Designing a nanobody against 1,4-dihydroxy-6-naphthoate synthase

A phenylalanine on a β-strand offers a greasy foothold in an otherwise largely acidic site on 1,4-dihydroxy-6-naphthoate synthase from Eubacteriales. Every structure and binding outcome described here comes from computation, not measurement.

The target sequence is: MYDDLYCKVFVDTDMDYEKLFALLINCIDGKKEAVNYIITEWCDISVQKNKEYNVEQYLLDSTDFLYWKYYLDIEPHNIEESQYIKNIANLLSCLKGCCKGVIIACDFEDEVNGMM

The starting nanobody is: DVQLVESGGGLVNPGGSLRLSCAASGRPVSKKATGWFRQAPGKEREFVVAISGDGDIYDAVSLEGRFTISRDNAKNTVYLQINSLRPEDTAVYYCASERVRFSGGRTRLPLFDYWGQGTLVTVSS

Residues are numbered sequentially along each chain, without an antibody numbering scheme. That phenylalanine is the target's F10, and the binder approaches it with CDR3, while binder K31 and K32 in CDR1 form salt bridges with target D3 and D107. Each design is compared with the parent, the best design so far, and all mutations are in the binder.

Say we engineer R99P into CDR3: is the prediction a gain, a loss or no real change in binding? A large loss. R99 lies against the target's D4 and Y6 and forms salt bridges with D4 and E75. Proline has neither the reach nor the charge for this, and the complex can no longer be modelled with confidence.

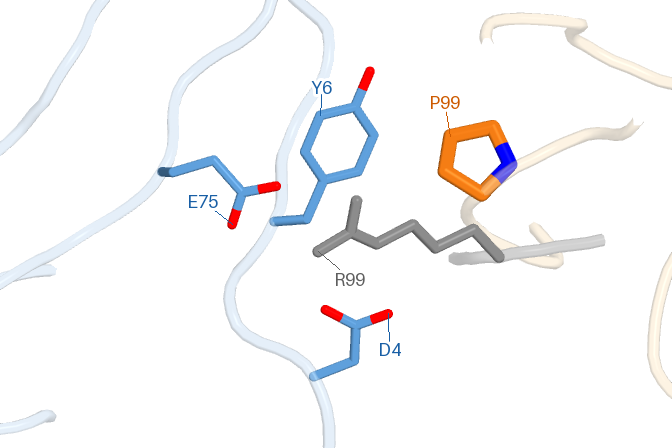
R99P with target D4, Y6 and E75, showing the old side chain in gray, the new one in orange and target residues in blue. Dashes in these pictures mark polar contacts in a single prediction; only those that persist from model to model count as bonds in the text.

Should Y114K be avoided? Yes, predicted binding drops. Y114, in CDR3, only grazes the target's D4, yet the lysine variant has no reliable placement. So light a contact hardly explains the loss; perhaps the ring helps support the loop.

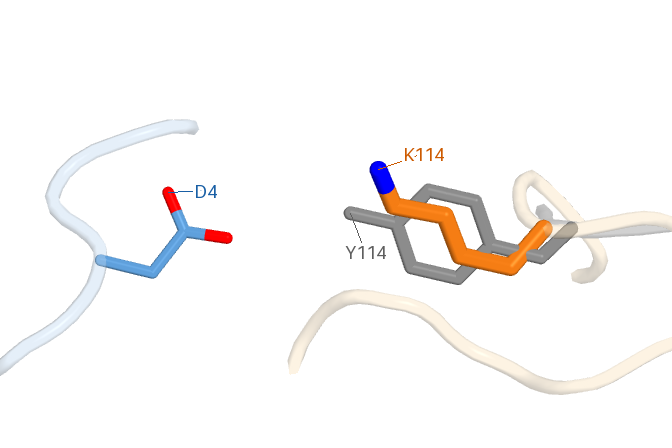
Y114K beside target D4.

Is L111A predicted to be affinity-enhancing, affinity-reducing or neutral? Strongly affinity-reducing. L111 in CDR3 rests on the target's F10, and with alanine the binding mode becomes uncertain. A methyl group is probably too small to cover this hydrophobic surface.

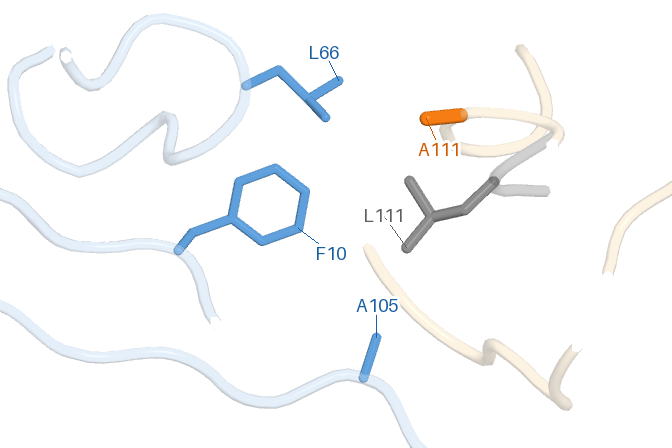
L111A, laid onto the earlier design's pose, with target F10, L66 and A105.

Where does the prediction put P110I: stronger binder, weaker binder or no change? Stronger binder. P110 makes no lasting target contact, whereas isoleucine at this CDR3 position nestles against the target's F10, N50, E52 and Y71, and its backbone hydrogen-bonds to E52. The added packing appears to outweigh two contacts that binder V100 and R101 lose with target D107. This design becomes the parent.

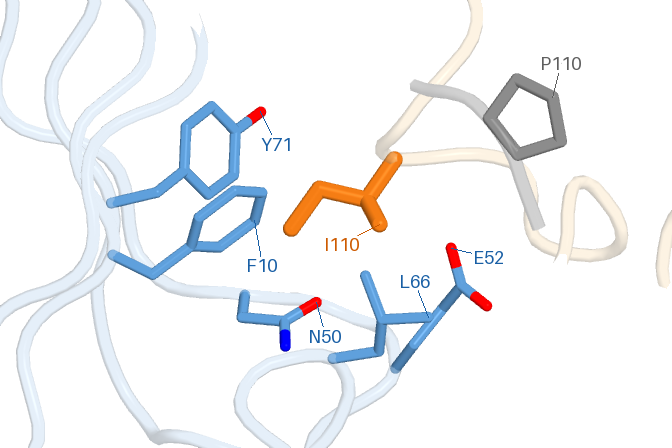
P110I, with the old binder laid onto the new pose, among target F10, N50, E52, L66 and Y71.

Suppose we add R108L in CDR3: should we expect a gain, a loss or no real change? A gain in predicted binding. R108 forms a salt bridge with the target's D64, touches L66 and Y67, and hydrogen-bonds to Y67. Leucine gives up the polar bonds but fits against E52, L66 and Y67. Even on an acidic target, a well-fitted nonpolar side chain can apparently be worth more than a salt bridge. The mutation joins P110I in the parent.

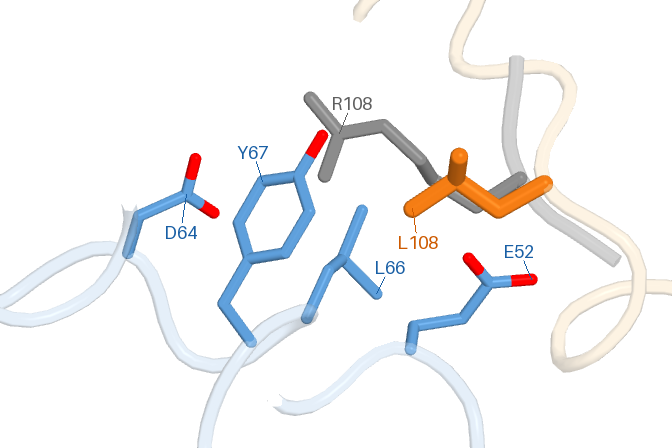
R108L with target E52, D64, L66 and Y67.

Is G105K a mutation to avoid? Not necessarily; it is predicted to be neutral. Neither glycine nor lysine at this CDR3 position holds a contact with the target, so the added charge has no partner here. The parent stays as it is.

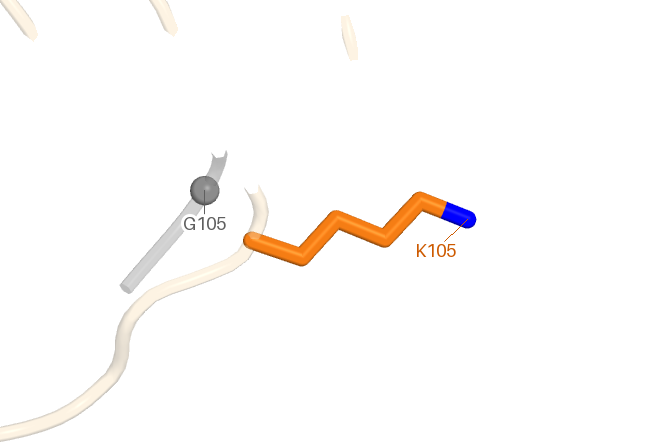
G105K, with no target residue close enough to be drawn.

Do R101P, G105K and F112Y, together in CDR3, enhance affinity, reduce it or leave it alone? They are predicted to enhance it. R101 by now only brushes the target's D107, while proline sits against C106. K105 this time forms a salt bridge with target D64 and leans on L66, contacts that binder R106 gives up. Position 112 stays off the target.

Elsewhere, binder V100 gains a contact with target K8, and I110 re-forms its backbone hydrogen bond to E52. Proline may stiffen the loop helpfully, but no mutation can be credited individually. All three pass into the parent.

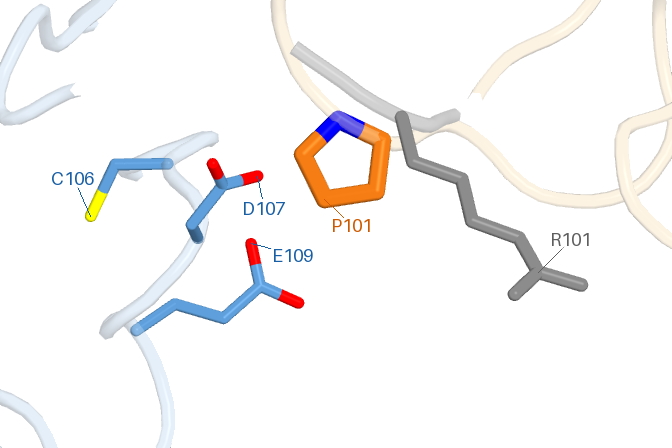
R101P with target C106, D107 and E109.

Which bin suits the combination of R99K, F102I and L108P: stronger, weaker or unchanged? A much weaker binder, by prediction. K99 keeps the target's Y6 and E75 but lets go of D4. F102, in CDR3, touches target K8, F10, F65, L66 and A105, and isoleucine misses K8. P108 retains only L66. Binder P101 and I110 also lose packing, so the damage is widespread and cannot be assigned to one mutation.

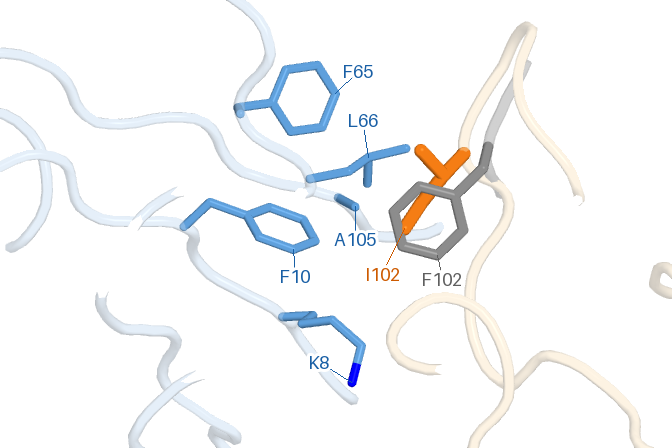
F102I with target K8, F10, F65, L66 and A105.

Say we introduce F102P, I110L and L111W: gain, loss or no real change? A large predicted loss. P102 abandons the phenylalanine's pocket and merely skims the target's E109, and L110 holds none of isoleucine's contacts. L111, which in this parent touches target L66, becomes a tryptophan spanning K8, N50, E52, L66 and Y71.

The binder shifts, R106 takes over target D64 from K105, and R99 loses packing with D4. Tryptophan's broad contacts do not rescue a design that has given up its hold on target F10 at both 102 and 110.

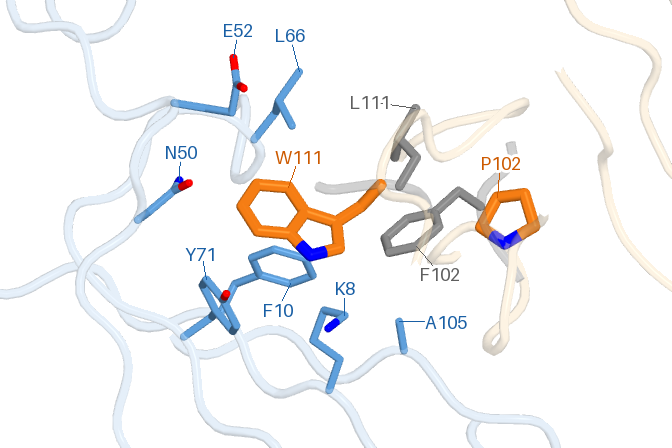
L111W and F102P with target K8, F10, N50, E52, L66, Y71 and A105.

Should we steer clear of Y114F? Not necessarily; predicted binding is about the same. Removing the hydroxyl costs only the faint touch on the target's D4. Together with the lysine result, this suggests that the ring matters more than that contact. The parent keeps its tyrosine.

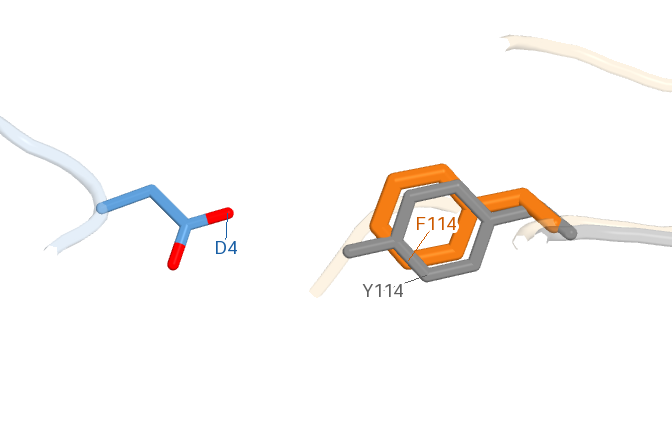
Y114F beside target D4.

How would we classify K31L, R99H and L108E together: affinity-enhancing, affinity-reducing or neutral? Sharply affinity-reducing in the model. L31 loses CDR1's salt bridge with the target's D3. H99 touches Y6 and hydrogen-bonds to D4, but makes neither of arginine's salt bridges. E108 still touches L66 and hydrogen-bonds to Y67, but brings a negative charge close to E52, and binder L109 loses its backbone hydrogen bond to that residue. Each mutation makes the binder less positive against an acidic surface, so all may contribute.

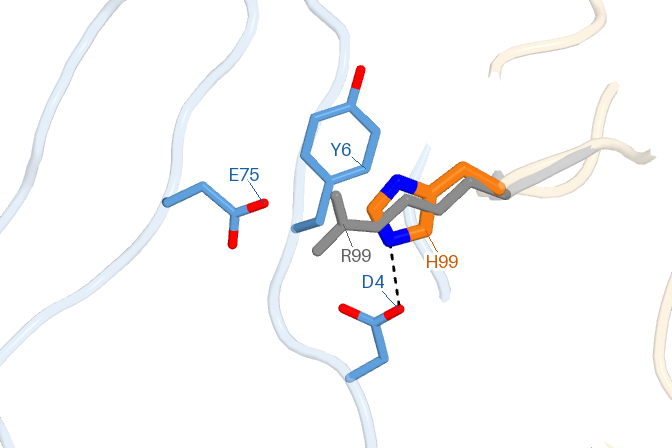
R99H with target D4, Y6 and E75.

Does L108I sort as a stronger binder, a weaker binder or no change? A far weaker predicted binder. Leucine's contacts with the target's E52, L66 and Y67 all vanish. Binder L109 and I110 lose their backbone hydrogen bonds to E52, and F102 leaves L66. Isoleucine branches closer to the backbone than leucine, which may unsettle this whole stretch of loop.

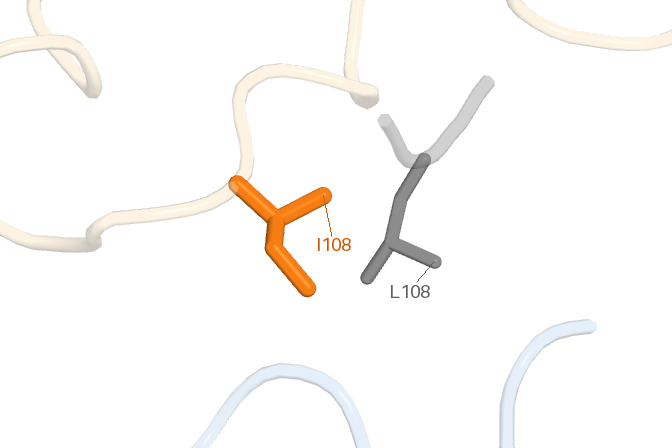
L108I, with the old binder laid onto the new pose and no target residue close enough to be drawn.

If we engineer in F102M, does binding gain, lose or hold steady? It is predicted to lose. Methionine keeps the target's F10 but not K8, F65, L66 or A105. Binder K105 also parts from D64 and L66, and R99 loses packing with D4. A slim, flexible chain seems to fill this pocket less well than a flat ring.

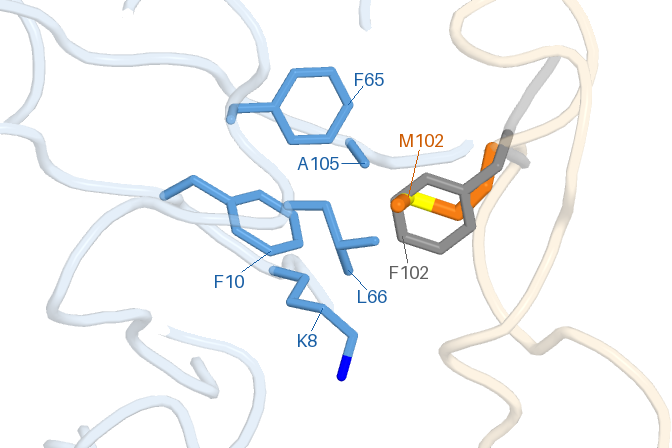
F102M with target K8, F10, F65, L66 and A105.

Is R99D best avoided? Yes, predicted binding falls steeply. The arginine that bridges the target's D4 and E75 and lies along Y6 becomes a short acid, and no trustworthy complex emerges. Lost salt bridges and repulsion from those two acids are the likely causes.

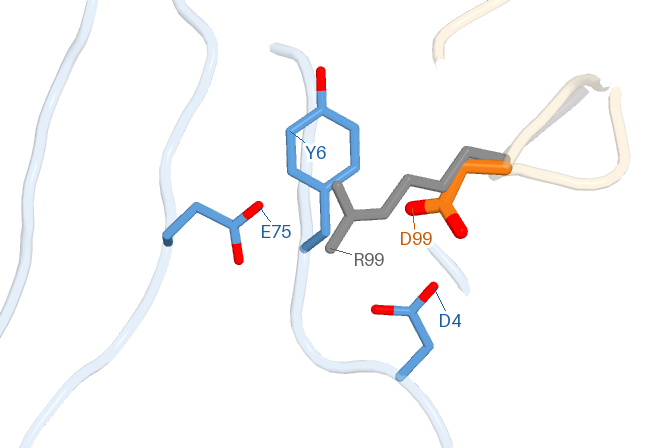
R99D with target D4, Y6 and E75.

Is the variant with S52G, P101V and I110S affinity-enhancing, affinity-reducing or neutral? Its computed affinity is greatly reduced. Binder position 52, in CDR2, is off the target before and after. V101 loses proline's contact with target C106. S110 keeps the backbone hydrogen bond to target E52 and adds another hydrogen bond there, but leaves F10 and Y71. Polar bonding probably cannot replace that aromatic contact, though the other mutations may share the blame.

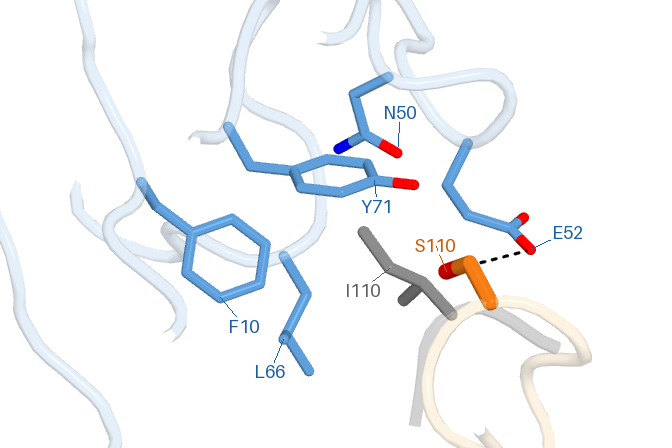
I110S with target F10, N50, E52, L66 and Y71.

Where do K32T, L111V and D113L together belong: stronger, weaker or unchanged? Much weaker, in a prediction that cannot settle on a binding mode. In the parent, K32 pairs with the target's D107, L111 touches L66, and D113 in CDR3 pairs with K8. The mutations remove both charges and shorten the leucine, and their separate costs are unknown.

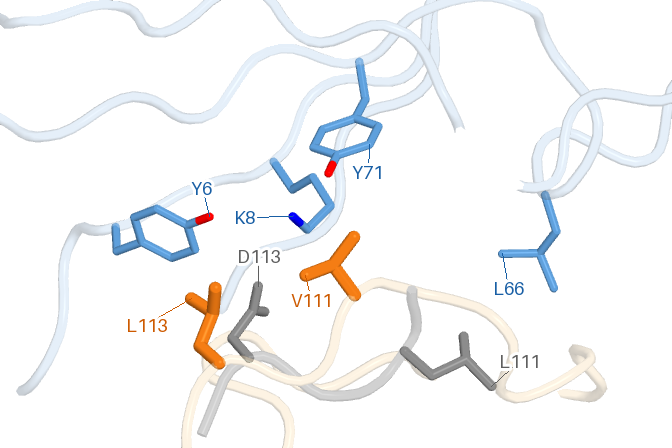
D113L and L111V with target Y6, K8, L66 and Y71.

Say we make R99H alone: gain, loss or no real change? A large loss in predicted binding. Histidine again touches the target's Y6 and hydrogen-bonds to D4, without salt bridges to D4 or E75. Binder D113 no longer sits close to the like-charged target D73, but that does not compensate. Shorter and mostly uncharged, histidine is enough by itself to weaken the design, which points to arginine's reach and charge.

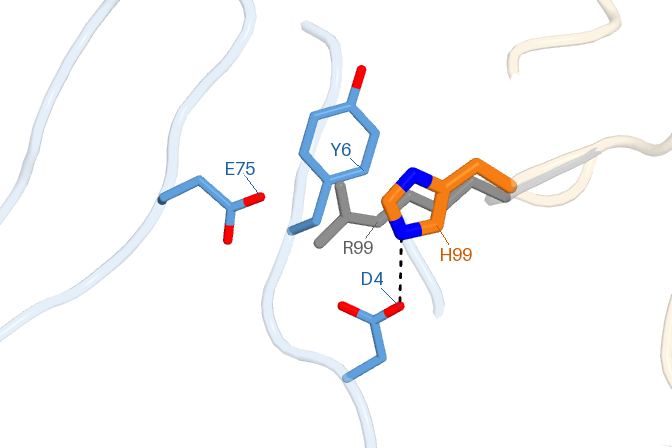
R99H with target D4, Y6 and E75.

Should D113E be avoided? Yes, binding is expected to drop. Glutamate keeps the salt bridge with the target's K8, remains near D73, and adds packing and a hydrogen bond with Y6. However, binder V100 and F102 both lose K8, and I110 loses its backbone hydrogen bond to E52. The longer side chain appears to win its own contacts at its neighbours' expense.

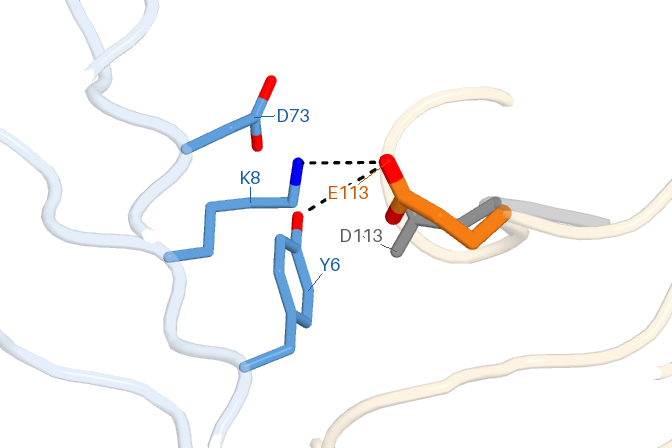
D113E with target Y6, K8 and D73.

Which design is best overall? The one carrying R101P, G105K, R108L, P110I and F112Y, which has a confidently modelled interface and is predicted to bind far better than the start.

Its sequence is: DVQLVESGGGLVNPGGSLRLSCAASGRPVSKKATGWFRQAPGKEREFVVAISGDGDIYDAVSLEGRFTISRDNAKNTVYLQINSLRPEDTAVYYCASERVPFSGKRTLLILYDYWGQGTLVTVSS

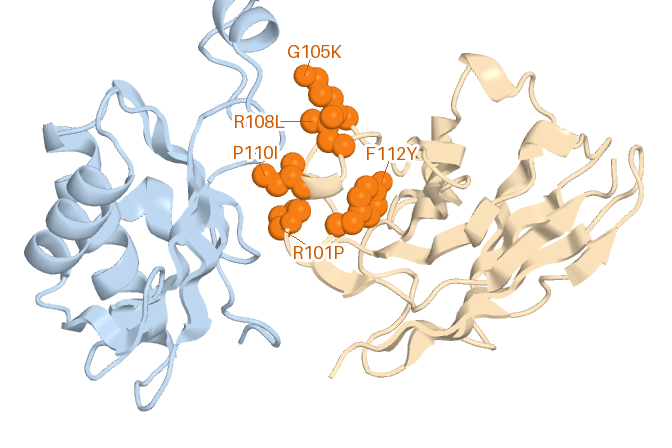
The final complex, with the target in pale blue, the binder in pale orange and the side chains that differ from the start as orange spheres.

What does this target want from a binder? The predictions favor a closely fitted hydrophobic CDR3 over the target's F10, F65, L66, Y67 and Y71. That means an aromatic ring at binder 102, leucine at 108 and 111, and isoleucine at 110, with the backbone of 109 and 110 hydrogen-bonded to target E52. Binder V100 and P101 extend the packing to target C106.

Around this core, they favor matched charges: arginine at binder 99 for target D4 and E75, and aspartate at 113 for K8. Binder K31, K32 and K105 pair with target D3, D107 and D64, although the first two are changed only in combinations and K105 is neutral when added alone. Either tyrosine or phenylalanine serves at binder 114.

The predictions argue against losing the arginine at 99, shrinking the core side chains, or placing new acids beside the target's own. Even conservative swaps such as L108I and D113E lower predicted binding, so shape appears to count as much as chemical class.